# Mutational analysis of a nanobody designed against NADH-quinone oxidoreductase subunit C

The target was NADH-quinone oxidoreductase subunit C from Candidatus Bathyarchaeota archaeon.

Target sequence: MIEVLNSLRDLLGSDLFDFYRDRYGRYYLLTKAERILDVVGLIVKFDGRFIALSANDLGSLGFELIYHFDFSGFGEPHVVSIKVRVSRENPVIKSIVNIVEAANWAEREIMELMGVKFEGHPDPRRLFLPYAWPKEEVA

Starting nanobody, numbered sequentially along the chain: EVQLQASGGGLVQAGGSLRLSCAASRSISNIIIQGWYRQAPGKQRELVASITMGGSTIYPDSVKGRFAISRDNAENTVYLQMNSLKPEDTAVYYCNTFAARRRDFWGQGTQVTVSS

Computed backbone of the complex, before any changes:
């Protein structure tokens, strides 16, 4: 665990805007959206497992995406959460599905609910509407 | 099948330098991160240096400032420059390339021995 955290700090350098541990021992870091593939690649290389991708609407400040990973291979569960922000005007980030196939549905969900585009997503089809639903009934 | 060939190891005096090379037999698409690892007898393999596709580098404190990783994409080769070598750097050094779809390639290793 210490090796992964130190590697993340070294990887990101000045692009690491915030780094903290909550009262449950979970780690959070904030970085640039452009760094997401580097960060996820490193996490998966160290056997981090994808848990979830969540998103917060920050109003005029845009959207905050939070990628949650688990490192249970260190003998006890450890969660590392990667926070990135995208602007409301250009809400685009590279998809992590080529690194983490399990993120497929989570990215589709966020695309549909928030309008964030994931560049390079293999299947950007709608998630919550029926496949054959009439187009005029969708906003 | 892509193969990684590590070379450049050998015997060197403490304080000396070595440069390791890791050549891929052909280009690897969608590389995420490349690196060097080492394993001393009776110890676990440990990270020595990494470089991302974007060129960001990672070093553990034990080698920071002494080792430098670099990449030549035209030659499909990753280098490790090792300066100010210490006896505790003695190990077999392995190169690694990690690519999309969890493709993980390892070289056979090259012995580095640092005498005092």

All complex structures were predicted, and effects on binding were judged from their computed interface scores rather than measured.

1. The first candidate combined T57Y in CDR2 with R101G in CDR3 and was a better predicted binder than the starting design. Tyrosine, like threonine, only grazed target D10 and L11, while glycine gave up a salt bridge with target E101. Binder Y59 also lost its backbone hydrogen bond to target D10, and binder D61 came near that like charge. These contacts did not explain the gain. The candidate became the template for further mutation.

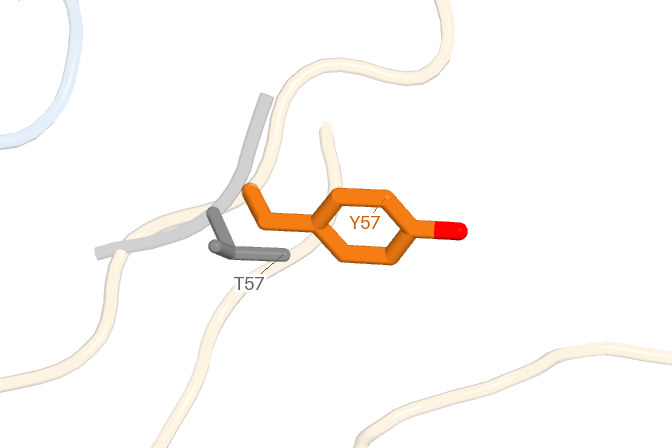
T57Y, with the old side chain gray and the new one orange; target residues, blue in close-ups, are too distant to appear here. The close-ups each come from a single predicted structure, whose polar contacts are dashed; the discussion ignores those that don't recur across predictions.

2. F98I in CDR3 was predicted to diminish binding sharply and was discarded. Phenylalanine had packed against target V44 and K45, whereas the mutant could not be placed reliably. A smaller, branched side chain probably could not cover this helical surface as the ring had.

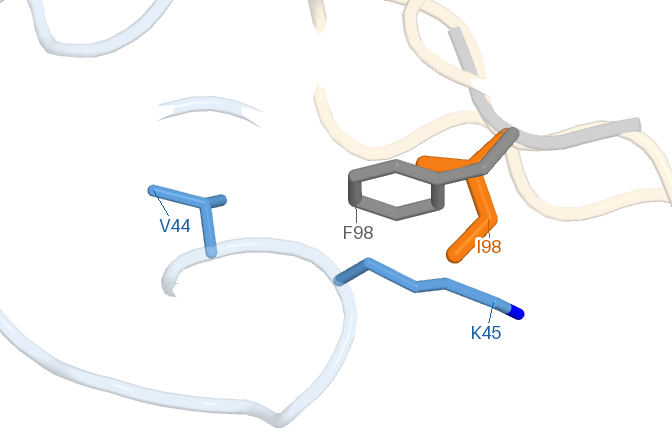
F98I laid onto the template's pose, with target V44 and K45.

3. The CDR2 pair I58L and Y59I was far inferior by the score, leaving the template unchanged. Binder I58 had rested on target S7, L11 and L42, while Y59 only brushed target D10. No dependable binding arrangement emerged. Altered branching at the more engaged position 58 was a plausible cause, although the mutations were not separated.

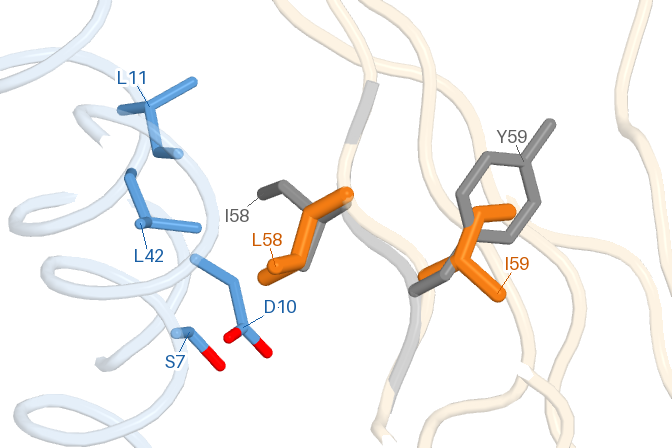
I58L and Y59I superimposed on the template's pose, with target S7, D10, L11 and L42.

4. Y57V in CDR2 with N96Y in CDR3 was predicted to be severely damaging and was not retained. Binder Y57 had made little contact, but N96 had hydrogen-bonded to target K45. A bulky ring may not have fitted beside that lysine, though the uncertain model could not assign the loss to either mutation.

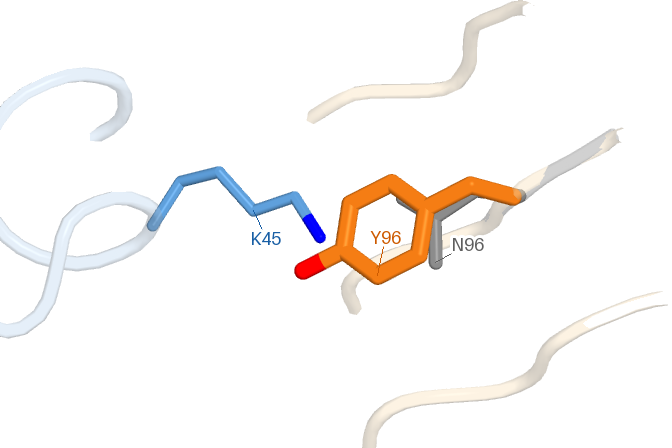
N96Y laid onto the template's pose, beside target K45.

5. Combining the reversion Y57T with I58L gave a much poorer predicted binder, and the template stood. Position 57 had been peripheral, whereas I58 had packed on target S7, L11 and L42. As in candidate 3, the nanobody's placement became unreliable, suggesting, without isolating the effect, that shape mattered at position 58 as well as hydrophobicity.

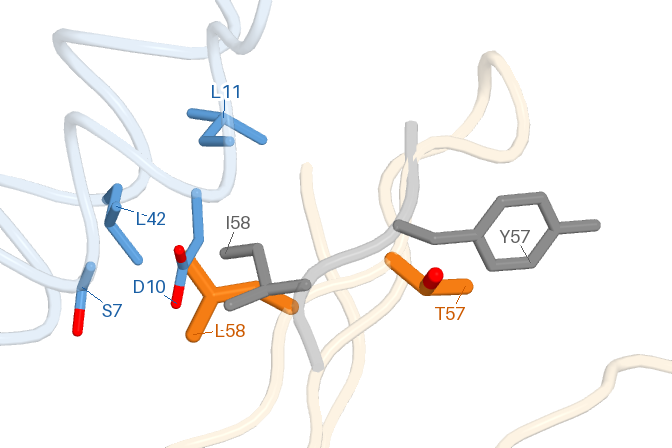
I58L and Y57T, with target S7, D10, L11 and L42.

6. I32P in CDR1 and Y59M in CDR2 were together predicted to diminish binding greatly, and neither was kept. Binder I32 had lain against target G41 and I99, while Y59 scarcely reached target D10. Proline restricts the backbone and might have distorted CDR1, but the modelled complex was too uncertain to confirm this.

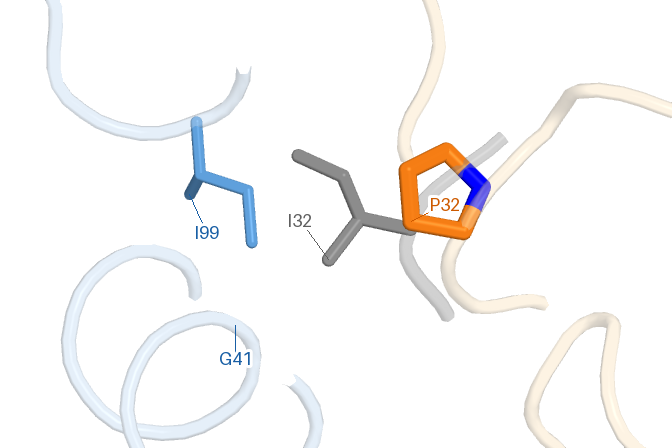
I32P superimposed on the template's pose, with target G41 and I99.

7. G54V in CDR2 was predicted to boost binding and entered the template. Glycine had hardly touched target D38, whereas valine packed on target L37. Binder M53 gained packing on target I99, and binder R102 hydrogen-bonded to the backbone of target G48, although it also approached the like charge of target R49. The added hydrophobic contact probably contributed to the gain.

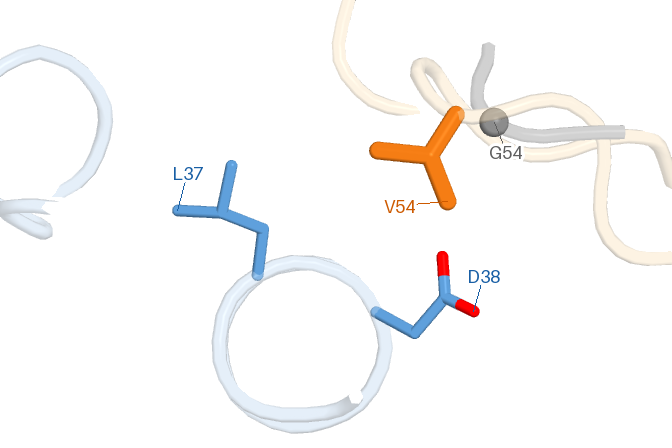
G54V, with target L37 and D38.

8. The candidate bearing I33L in CDR1 and V54S in CDR2 was superior by the score and became the template. Leucine kept the packing on target K45 and also reached L42. Serine exchanged contact with target L37 for backbone and side-chain hydrogen bonds to target D38. Binder L47 gained a backbone hydrogen bond to target E3, while the M53 and R102 contacts acquired in candidate 7 disappeared. Broader packing, new hydrogen bonds or both could have been responsible.

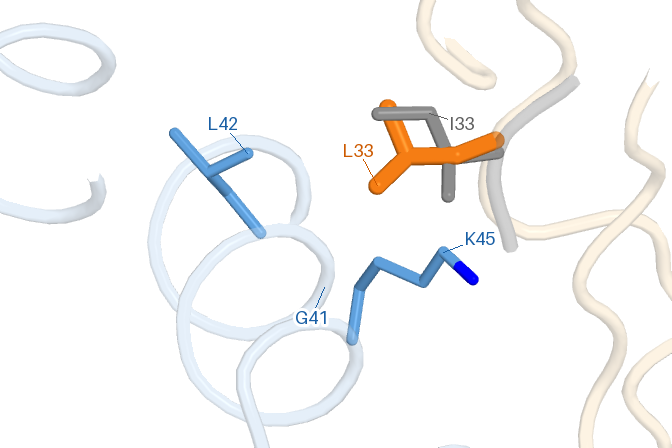
I33L, with target G41, L42 and K45.

9. S54T was predicted to be advantageous and was carried forward. Threonine preserved serine's hydrogen bonding to target D38 and also packed against that residue. Its extra methyl group apparently supplied some close contact, as valine had, without sacrificing a hydroxyl suited to the carboxylate.

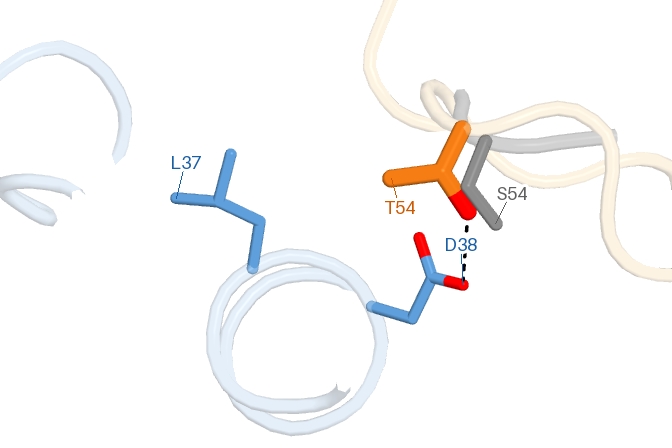
S54T, with target L37 and D38.

10. T54Q in CDR2 with D104W in CDR3 yielded a far poorer predicted binder, which was set aside. The mutations removed both the threonine hydroxyl at target D38 and a salt bridge with target K45, and no trustworthy placement was found. Either loss, or the added bulk, could have accounted for the result.

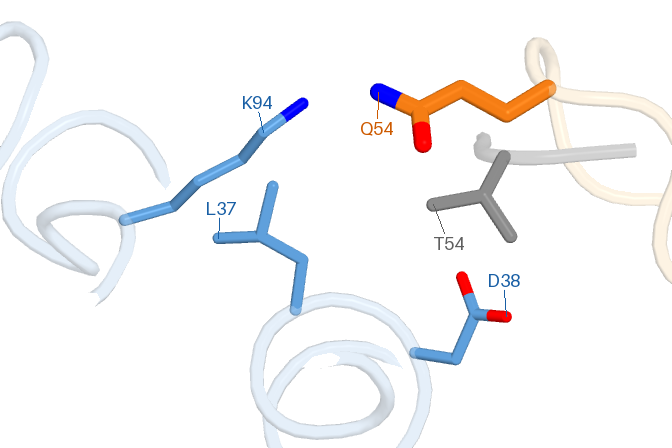
T54Q laid onto the template's pose, with target L37, D38 and K94.

11. Introducing T54R and I58R into CDR2 was predicted to be highly damaging, so the template was kept. The nanobody adopted a different pose. Position 54 left target D38 to pack on N6 and form a salt bridge with D10. Position 58 left target L11 and L42 to pack on E3, V4, F46 and F74, forming a salt bridge with E3. The long, charged side chains probably could not both be accommodated in the original arrangement.

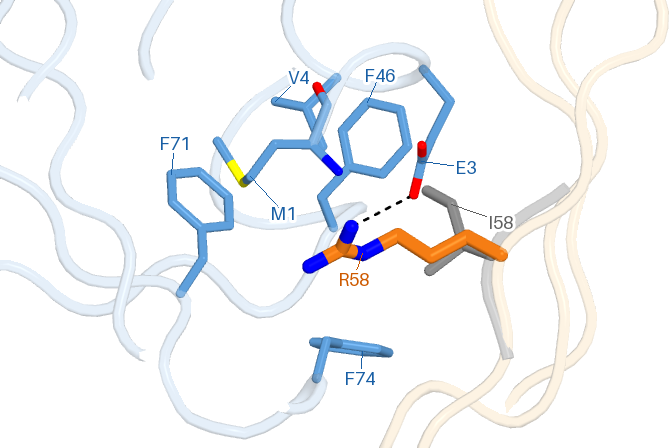
I58R, with the template laid onto the new pose and target M1, E3, V4, F46, F71 and F74 drawn.

12. S56R in CDR2 was inferior by the score and was not adopted. Serine had hydrogen-bonded to target D38. Arginine formed a salt bridge with the same residue but also lay against target R35, and repulsion between the positive charges may have outweighed the new pairing.

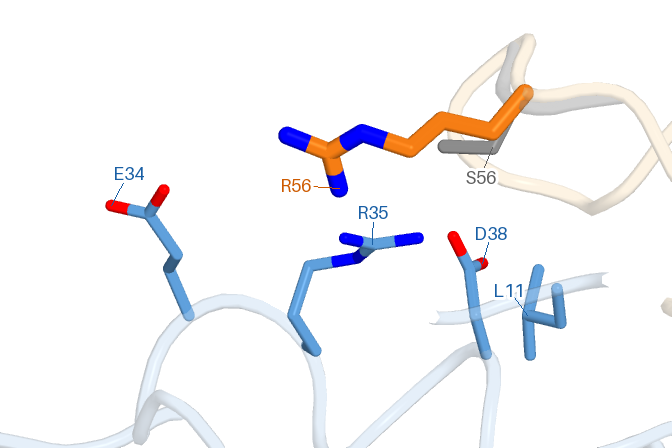
S56R, with target L11, E34, R35 and D38.

13. At the same position, S56W was predicted to diminish binding greatly and was rejected. Tryptophan packed on target R35 but lost the hydrogen bond to D38, and binder M53 lost its packing on target L37. New contacts from binder I58 to target S7 and from binder K64 to target D10 did not compensate. Together with candidate 12, this suggested that the site suited a small polar residue.

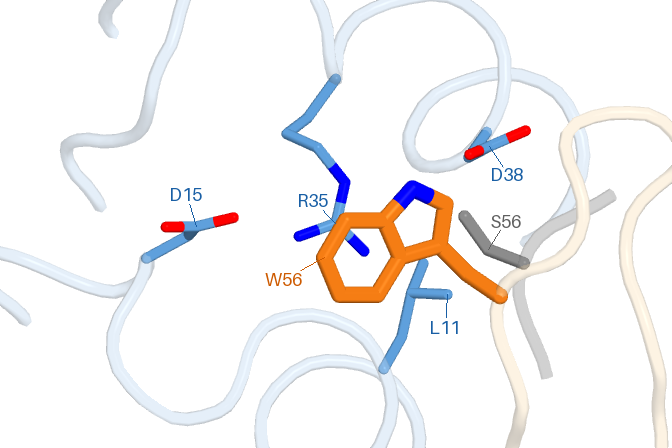
S56W, with target L11, D15, R35 and D38.

14. I58Q in CDR2 with R102K in CDR3 was far inferior by the score, and both were dropped. Glutamine hydrogen-bonded to target S7 and D10 and still packed on L11, but no longer on L42. Lysine formed a salt bridge with target D47, which arginine had only skimmed. The added polar contacts may have been a poor exchange for isoleucine's hydrophobic fit, although neither mutation was tested alone.

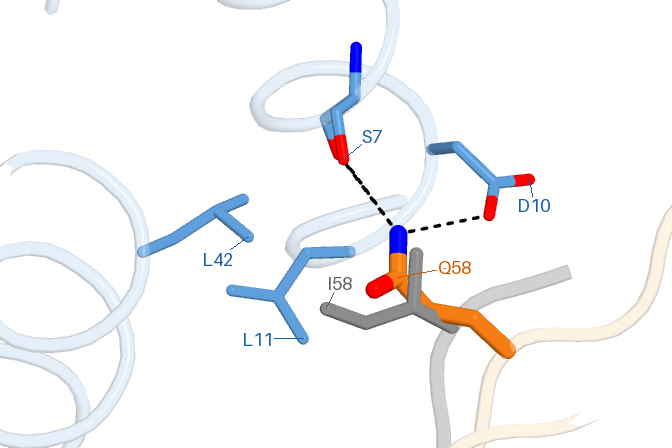
I58Q, with target S7, D10, L11 and L42.

15. The reversion Y57T alone gave a poorer predicted binder, so tyrosine stayed. Both residues made only marginal contact with target D10 and L11. With threonine, binder S56 even gained a hydrogen bond to target R35, I58 packed on target S7, and K64 formed a salt bridge with target D10. The comparison isolated a benefit of tyrosine that the contacts did not explain.

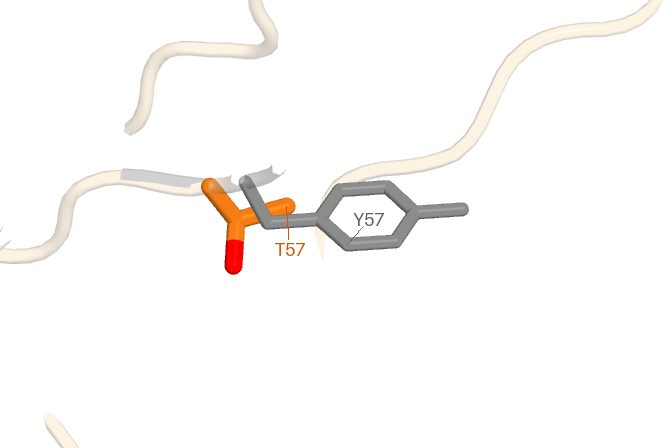
Y57T, with no target residue near enough to be drawn.

Candidate 9 was the best design overall. It carried I33L, G54T, T57Y and R101G relative to the starting nanobody, was a far better predicted binder, and had a confidently modelled interface.

Final sequence: EVQLQASGGGLVQAGGSLRLSCAASRSISNIILQGWYRQAPGKQRELVASITMTGSYIYPDSVKGRFAISRDNAENTVYLQMNSLKPEDTAVYYCNTFAAGRRDFWGQGTQVTVSS

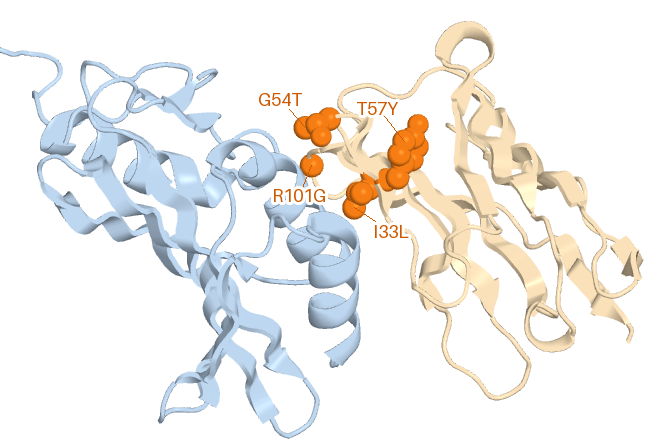
The whole final complex, with the target pale blue, the binder pale orange and side chains that differ from the start as orange spheres.

The predictions favored a binder that engaged the target helix bearing D38 and K45. Target D38 was best met by small hydroxyl residues in CDR2, namely T52, T54 and S56, with threonine preferred to serine at position 54. Target K45 received packing from binder L33, framework Y37 and F98, a hydrogen bond from N96 and a salt bridge from D104. Hydrophobic residues completed the interface: binder I32 on target G41 and I99, M53 on target L37 and I99, and I58 on target L11 and L42. Tyrosine was preferred to threonine at binder position 57 despite its marginal contact.

The predictions disfavored bulky residues at binder position 56 and the exchange of the F98 ring for isoleucine. Less certainly, because the evidence came from paired mutations, they also disfavored replacing I58, long side chains at position 54, proline at 32 and large aromatics at 96 or 104. Extra salt bridges did not reliably improve predicted binding, and close fit appeared to matter more.